The target was a bacterial MarR family EPS-associated transcriptional regulator.

Target sequence: MSNQELEYRALKILEQRPNLTQRQLAEELGVSLGKTHYLVKSFIDVGWIKLDNFQRSDNKWGYMYLLTPMGLVEKAAITSRFLVRKKQEYTQLQKEIVQLQEEVYQQKHLK

Starting binder sequence: NEEEKEDKKEIEKFAKNLWKPLKIYIELSGLKGPEVKKLKSKVKSILDQFVDDPEDIDKYRKQLISVLREVPRKGKKDYTIEDIKKAKKQ

Computed backbone of the complex, before any changes:
């Protein structure tokens, strides 16, 4: 998984579930907890997200990872670049499927 | 063709969904009306150009970030999108 893809997935997950724990985020991303800590810290350091504390139920505290306006622009740019790359991958996969279908057809009809 | 038509609609929707929160962020700046209008016009122009030519997103990202840096940050506090949504409802 590319670093840009990892950033996209992390930002998307945090936007959808801002109170997700870093351990849960690591599981969702399929990376180590240490890598996840580094990633979240870098988002905070560059100002893309902000850590916000809130009291949920009695005697419990939660954390939320909330996008800033700068983070929204950066996420938008990453999303656009990721979409372009995914469309390119889709086109290449379509070409490979056509090639394989032709090989299967030729093998069936050589006999 | 139909796929290019669908892509154009998605890009326009994407730009509109970005415009709405950035517009409100600028409106919450505490800047005077003429400056607010100027910054909003800059953002709108950048997004319109992106919709017309979406191939170089990094160009428009850099321009948008530059405009956002012109908006005062109250005591160097970063607003969140949630802060912006709460302010809109007031």

Every structure and every effect on binding described here came from computational prediction, and none was measured.

Round 1 made four substitutions in the starting binder: F14A, R61Y, I81V and E82Y. Taken together, they appeared to disfavor predicted binding. Alanine at 14 lost the phenylalanine's contact with target T79. Tyrosine at 61 lay against target V73 and A77 but gave up the arginine's salt bridge to E74. V81 kept the backbone hydrogen bond to target L67 while touching less of its surroundings, and Y82 met target L66 as glutamate had. These losses probably added up.

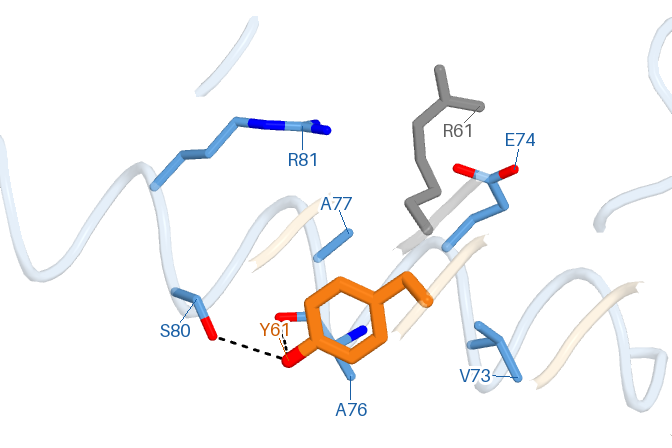
R61Y near target V73, E74, A77 and R81, with the old side chain gray, the new one orange and target residues blue. Dashes in these pictures mark polar contacts in a single prediction; the text counts only contacts that most of the models share.

Round 2 tried P21G, L22H, I65R and I81L. The bottom line was much poorer predicted binding, with no reliable placement of the binder. The original residues had covered a largely nonpolar patch of the target that included P69, M70, L72 and V73. Removing one side chain and bringing histidine and arginine to that patch plausibly spoiled the fit.

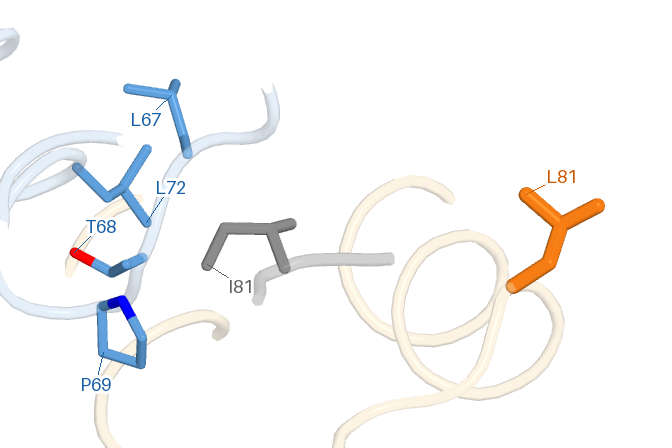
I81L near target L67, T68, P69 and L72, with the variant laid onto the earlier design's pose.

In round 3, with I26L and I81P swapped in, the design ended up a weaker predicted binder. Position 26 made no lasting target contact either way. Proline has no amide hydrogen to donate, and at 81 the backbone hydrogen bond to target L67 disappeared as the residue moved over to M64 and L66. That rearrangement was the likelier cause.

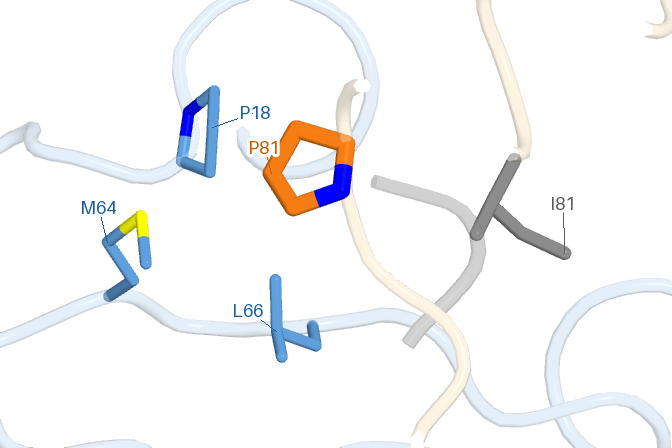
I81P near target P18, M64 and L66, with the old binder laid onto the new pose.

When round 4 made F14W and I57L, predicted binding was comparable to that of the running best, still the starting design. Tryptophan traded target T79 for A76 and S80 and hydrogen-bonded to the A76 backbone. Leucine at 57 kept target A77 but lost S80 and R81. A gain may have offset a loss, and neither substitution was kept.

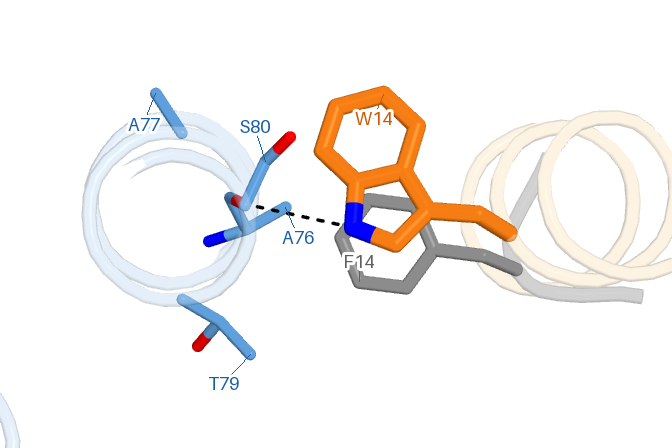
F14W near target A76, A77, T79 and S80.

Round 5 combined L22I, F50N, I65E and D78R. As a set, they appeared strongly to disfavor predicted binding, and no dependable complex emerged. Glutamate at 65 would have put a charge against target M70 and V73, close to the acidic E74. Arginine at 78 would have brought positive charge toward target K50. Either mismatch could have contributed.

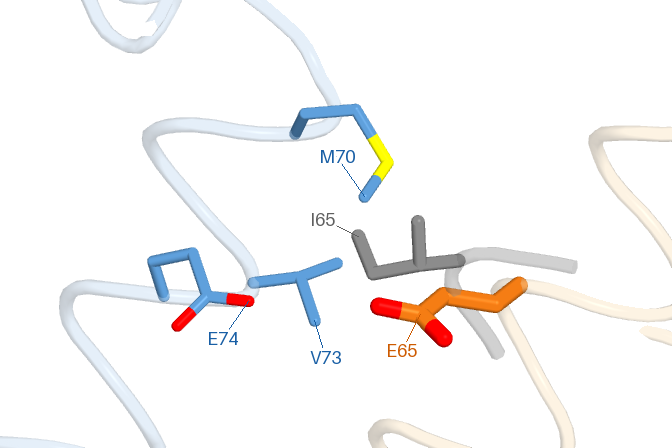
I65E near target M70, V73 and E74.

For P21M and Y79S in round 6, the verdict was poorer predicted binding. Methionine rested on target L72 as proline had, and binder position 79 only grazed target T68 and P69 before and after. The contacts did not explain the decline.

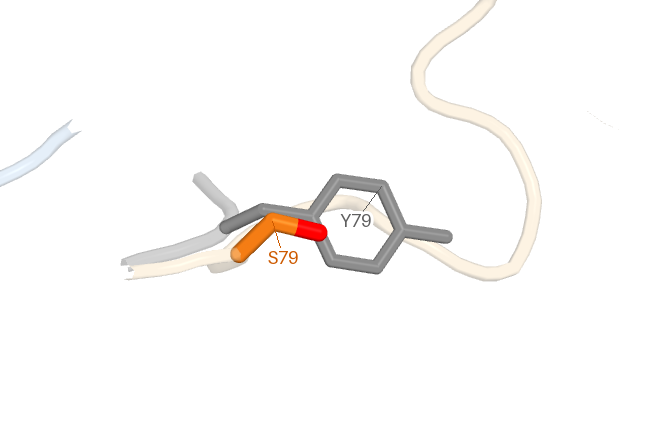
Y79S, with no target residue close enough to be drawn.

Round 7 swapped in F14L alone, and the design ended up a stronger predicted binder and the new running best. Where phenylalanine had touched target T79, leucine settled against A76 and S80, and binder D7 drew against its salt-bridge partner, target K87. These small target residues leave a shallow surface on the helix, which a compact nonpolar side chain may have fitted better than a rigid ring.

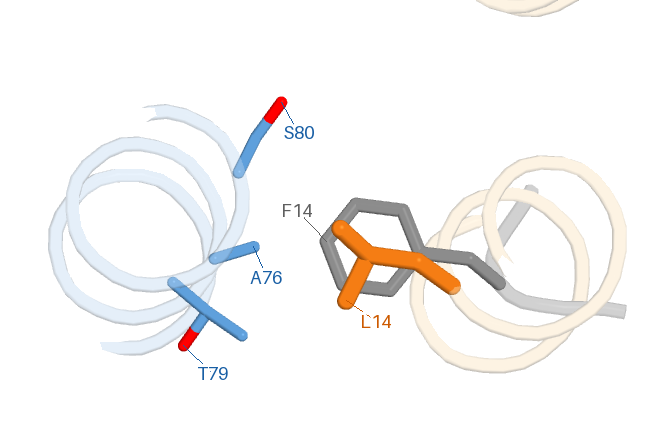
F14L near target A76, T79 and S80.

With D7T, E55P, R61P and T80F made in round 8, predicted binding was far poorer and the binder could not be placed with confidence. Positions 7 and 61 lost the charges that had paired with target K87 and E74. Proline at 61 probably also disrupted the binder's third helix, and phenylalanine at 80 may have crowded target K50 and L66.

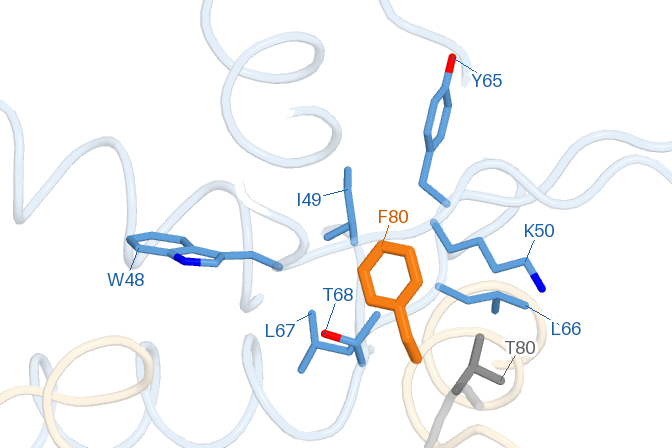
T80F near target K50, Y65, L66 and L67, with the variant laid onto the earlier design's pose.

Round 9 introduced E10R, L22F, D58G and I81S. Together they appeared heavily to disfavor predicted binding. The binder shifted, and the salt bridges from E10 to target K87 and from D58 to target R81 were gone. F22 still met target P69 and V73, while S81 exchanged the isoleucine's backbone pairing and nonpolar contacts for hydrogen bonds to target D52. Those bonds apparently could not make up for the losses.

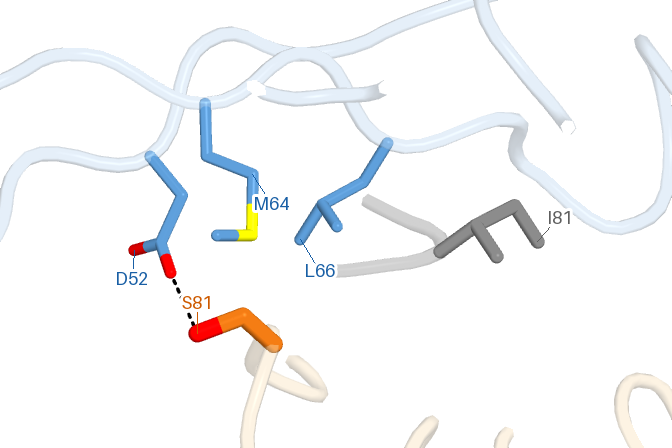
I81S near target D52, M64 and L66, with the old binder laid onto the new pose.

Round 10 tested F50Y, R61L, I65K and I81V. The bottom line was a large drop in predicted binding. Y50 hydrogen-bonded to target S80, and K65 took over the salt bridge to target E74 that position 61 had lost. However, K65 left target V73, and V81 left T68, P69 and L72. New polar contacts carry a cost in displaced water, and here they seemed a poor trade for nonpolar ones.

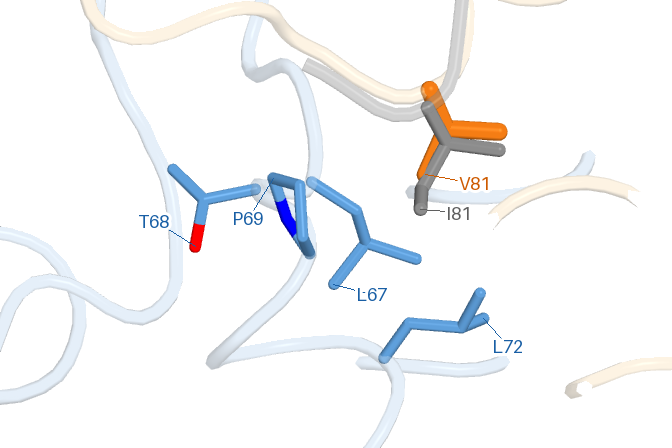
I81V near target L67, T68, P69 and L72.

Once Y25N and I65Q were swapped in for round 11, the design was a much weaker predicted binder. N25 still touched target P69, and Q65 kept M70 but traded V73 for a hydrogen bond to E74. The binder shifted, and its I81 came away from target L67. Polar amides were probably poor replacements along this hydrophobic patch.

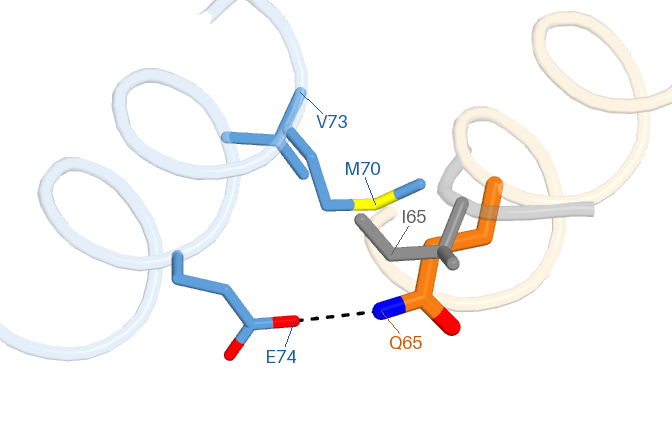
I65Q near target M70, V73 and E74.

When round 12 made P21K, Y25H, P34K and I65L, predicted binding was better, and all four were carried into the running best. K21 kept contact with target L72 and added a salt bridge to E15, despite lying near the positive K75. H25 reached target L72 as well as P69, L65 preserved the contacts with M70 and V73, and position 34 stayed off the interface. Binder I81 also gained target M64 and a backbone hydrogen bond to D52. The salt bridge was an attractive explanation, but no substitution was tested separately.

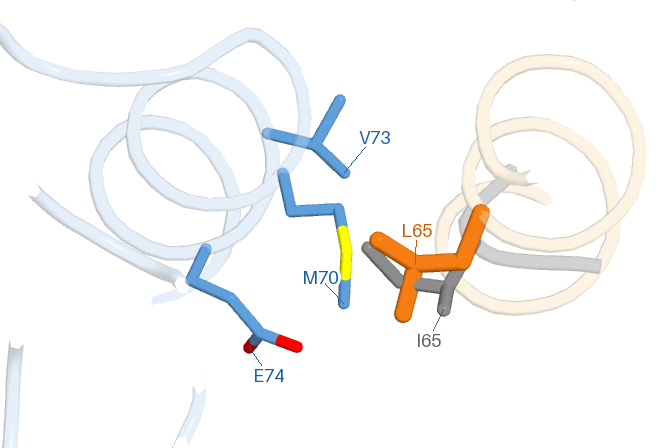
I65L near target M70, V73 and E74.

Round 13 brought L14P, L18Y, F50V and R61L. Taken as a group, they appeared strongly to disfavor predicted binding, leaving no trustworthy arrangement of the complex. Proline may have distorted the binder's first helix where L14 had met target A76, T79 and S80. Tyrosine was perhaps too bulky for the place L18 had filled against target L72 and A76, and leucine at 61 could not pair with target E74.

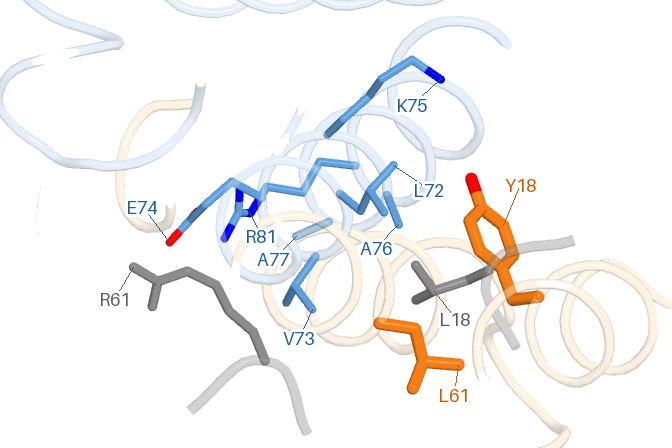
R61L and L18Y near target L72, V73, E74, A76 and A77, with the variant laid onto the earlier design's pose.

For E27K and D56N in round 14, the result was improved predicted binding, and both joined the running best. Neither position touched the target consistently before or after, although binder D78 gained a salt bridge to target K50. Any effect was presumably indirect, perhaps through the binder's overall charge or local conformation.

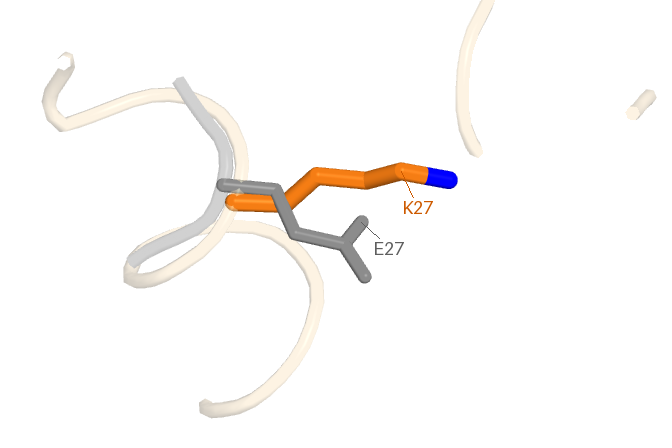
E27K, with no target residue close enough to be drawn.

With E12K and K40I swapped in for round 15, the design was predicted to bind much like the running best, which stayed as it was. Both positions remained clear of the target. The pair made the binder more positive, as in round 14, so added positive charge did not look like a general recipe.

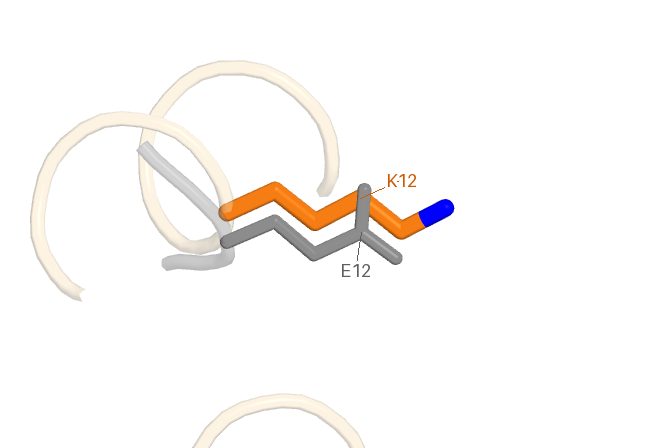
E12K, with no target residue close enough to be drawn.

When round 16 made W19L and I84V, predicted binding was comparable, and neither was kept. Position 19 had no lasting target contact, and valine at 84 met target L66 as isoleucine had. A slightly smaller nonpolar residue seemed adequate there.

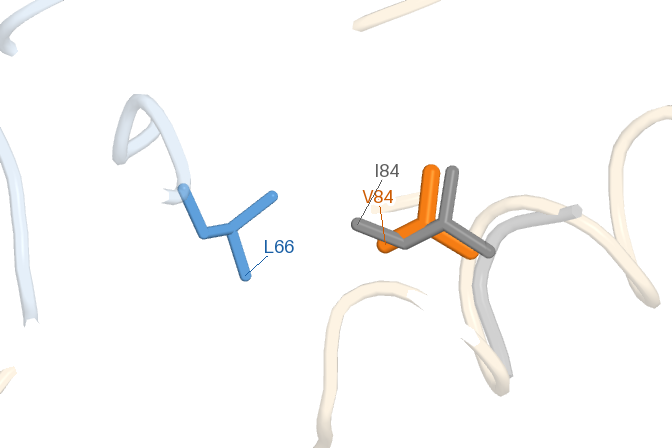
I84V near target L66.

Round 17 applied K21E, P54K, I57Q and E82F. Together they appeared sharply to disfavor predicted binding, and no convincing bound structure was found. Glutamate at 21 would have faced target E15 with a like charge, in place of a salt bridge. Glutamine at 57 would have put a polar group where isoleucine had covered target A77 and S80. Both were plausible contributors.

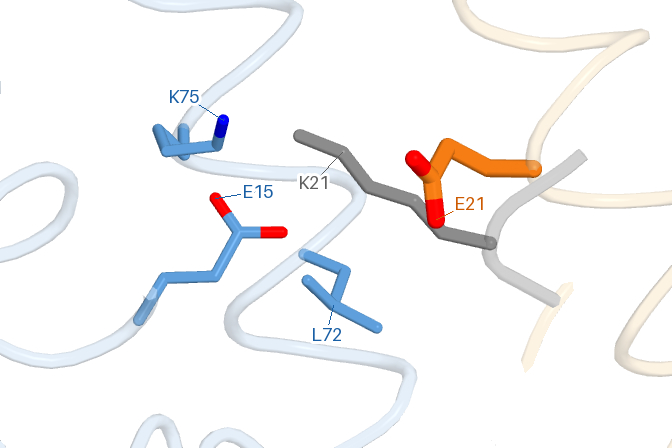
K21E near target E15, L72 and K75.

The best design overall was the one from round 14, carrying F14L, P21K, Y25H, E27K, P34K, D56N and I65L. It was predicted to bind far better than the starting design, with a confidently modelled interface.

Final binder sequence: NEEEKEDKKEIEKLAKNLWKKLKIHIKLSGLKGKEVKKLKSKVKSILDQFVDDPENIDKYRKQLLSVLREVPRKGKKDYTIEDIKKAKKQ

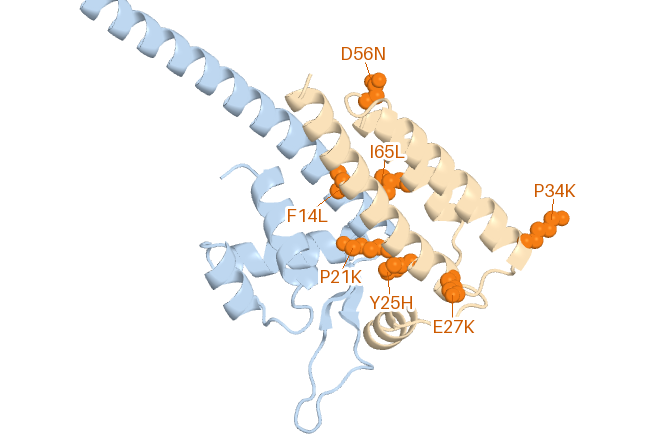
The whole final complex, with the target pale blue, the binder pale orange and side chains that differ from the start as orange spheres.

Above all, the predictions favored nonpolar cover for the target helix from P69 to S80. Binder L14, L18, L22, F50, I57, L64, L65 and L68 supplied it, with H25 against target P69 and L72. Leucine at 14 was the only improvement shown in isolation. Position 65 did well with leucine or isoleucine, while every variant with a polar or charged residue there fared far worse, though always alongside other substitutions.

Around that core, the predictions favored complementary charges: acidic binder residues at 7 and 10 for target K87, at 58 for R81 and at 78 for K50, with lysine at 21 for target E15 and arginine at 61 for E74. Near the target's strands they favored isoleucine at 81, which ended up against P18, D52, M64 and L66, and either isoleucine or valine at 84.

The changes to avoid, judging from combined substitutions, were replacing I81 or R61, removing or reversing the paired charges, introducing proline at helical contact positions, and giving up nonpolar contact for an extra hydrogen bond.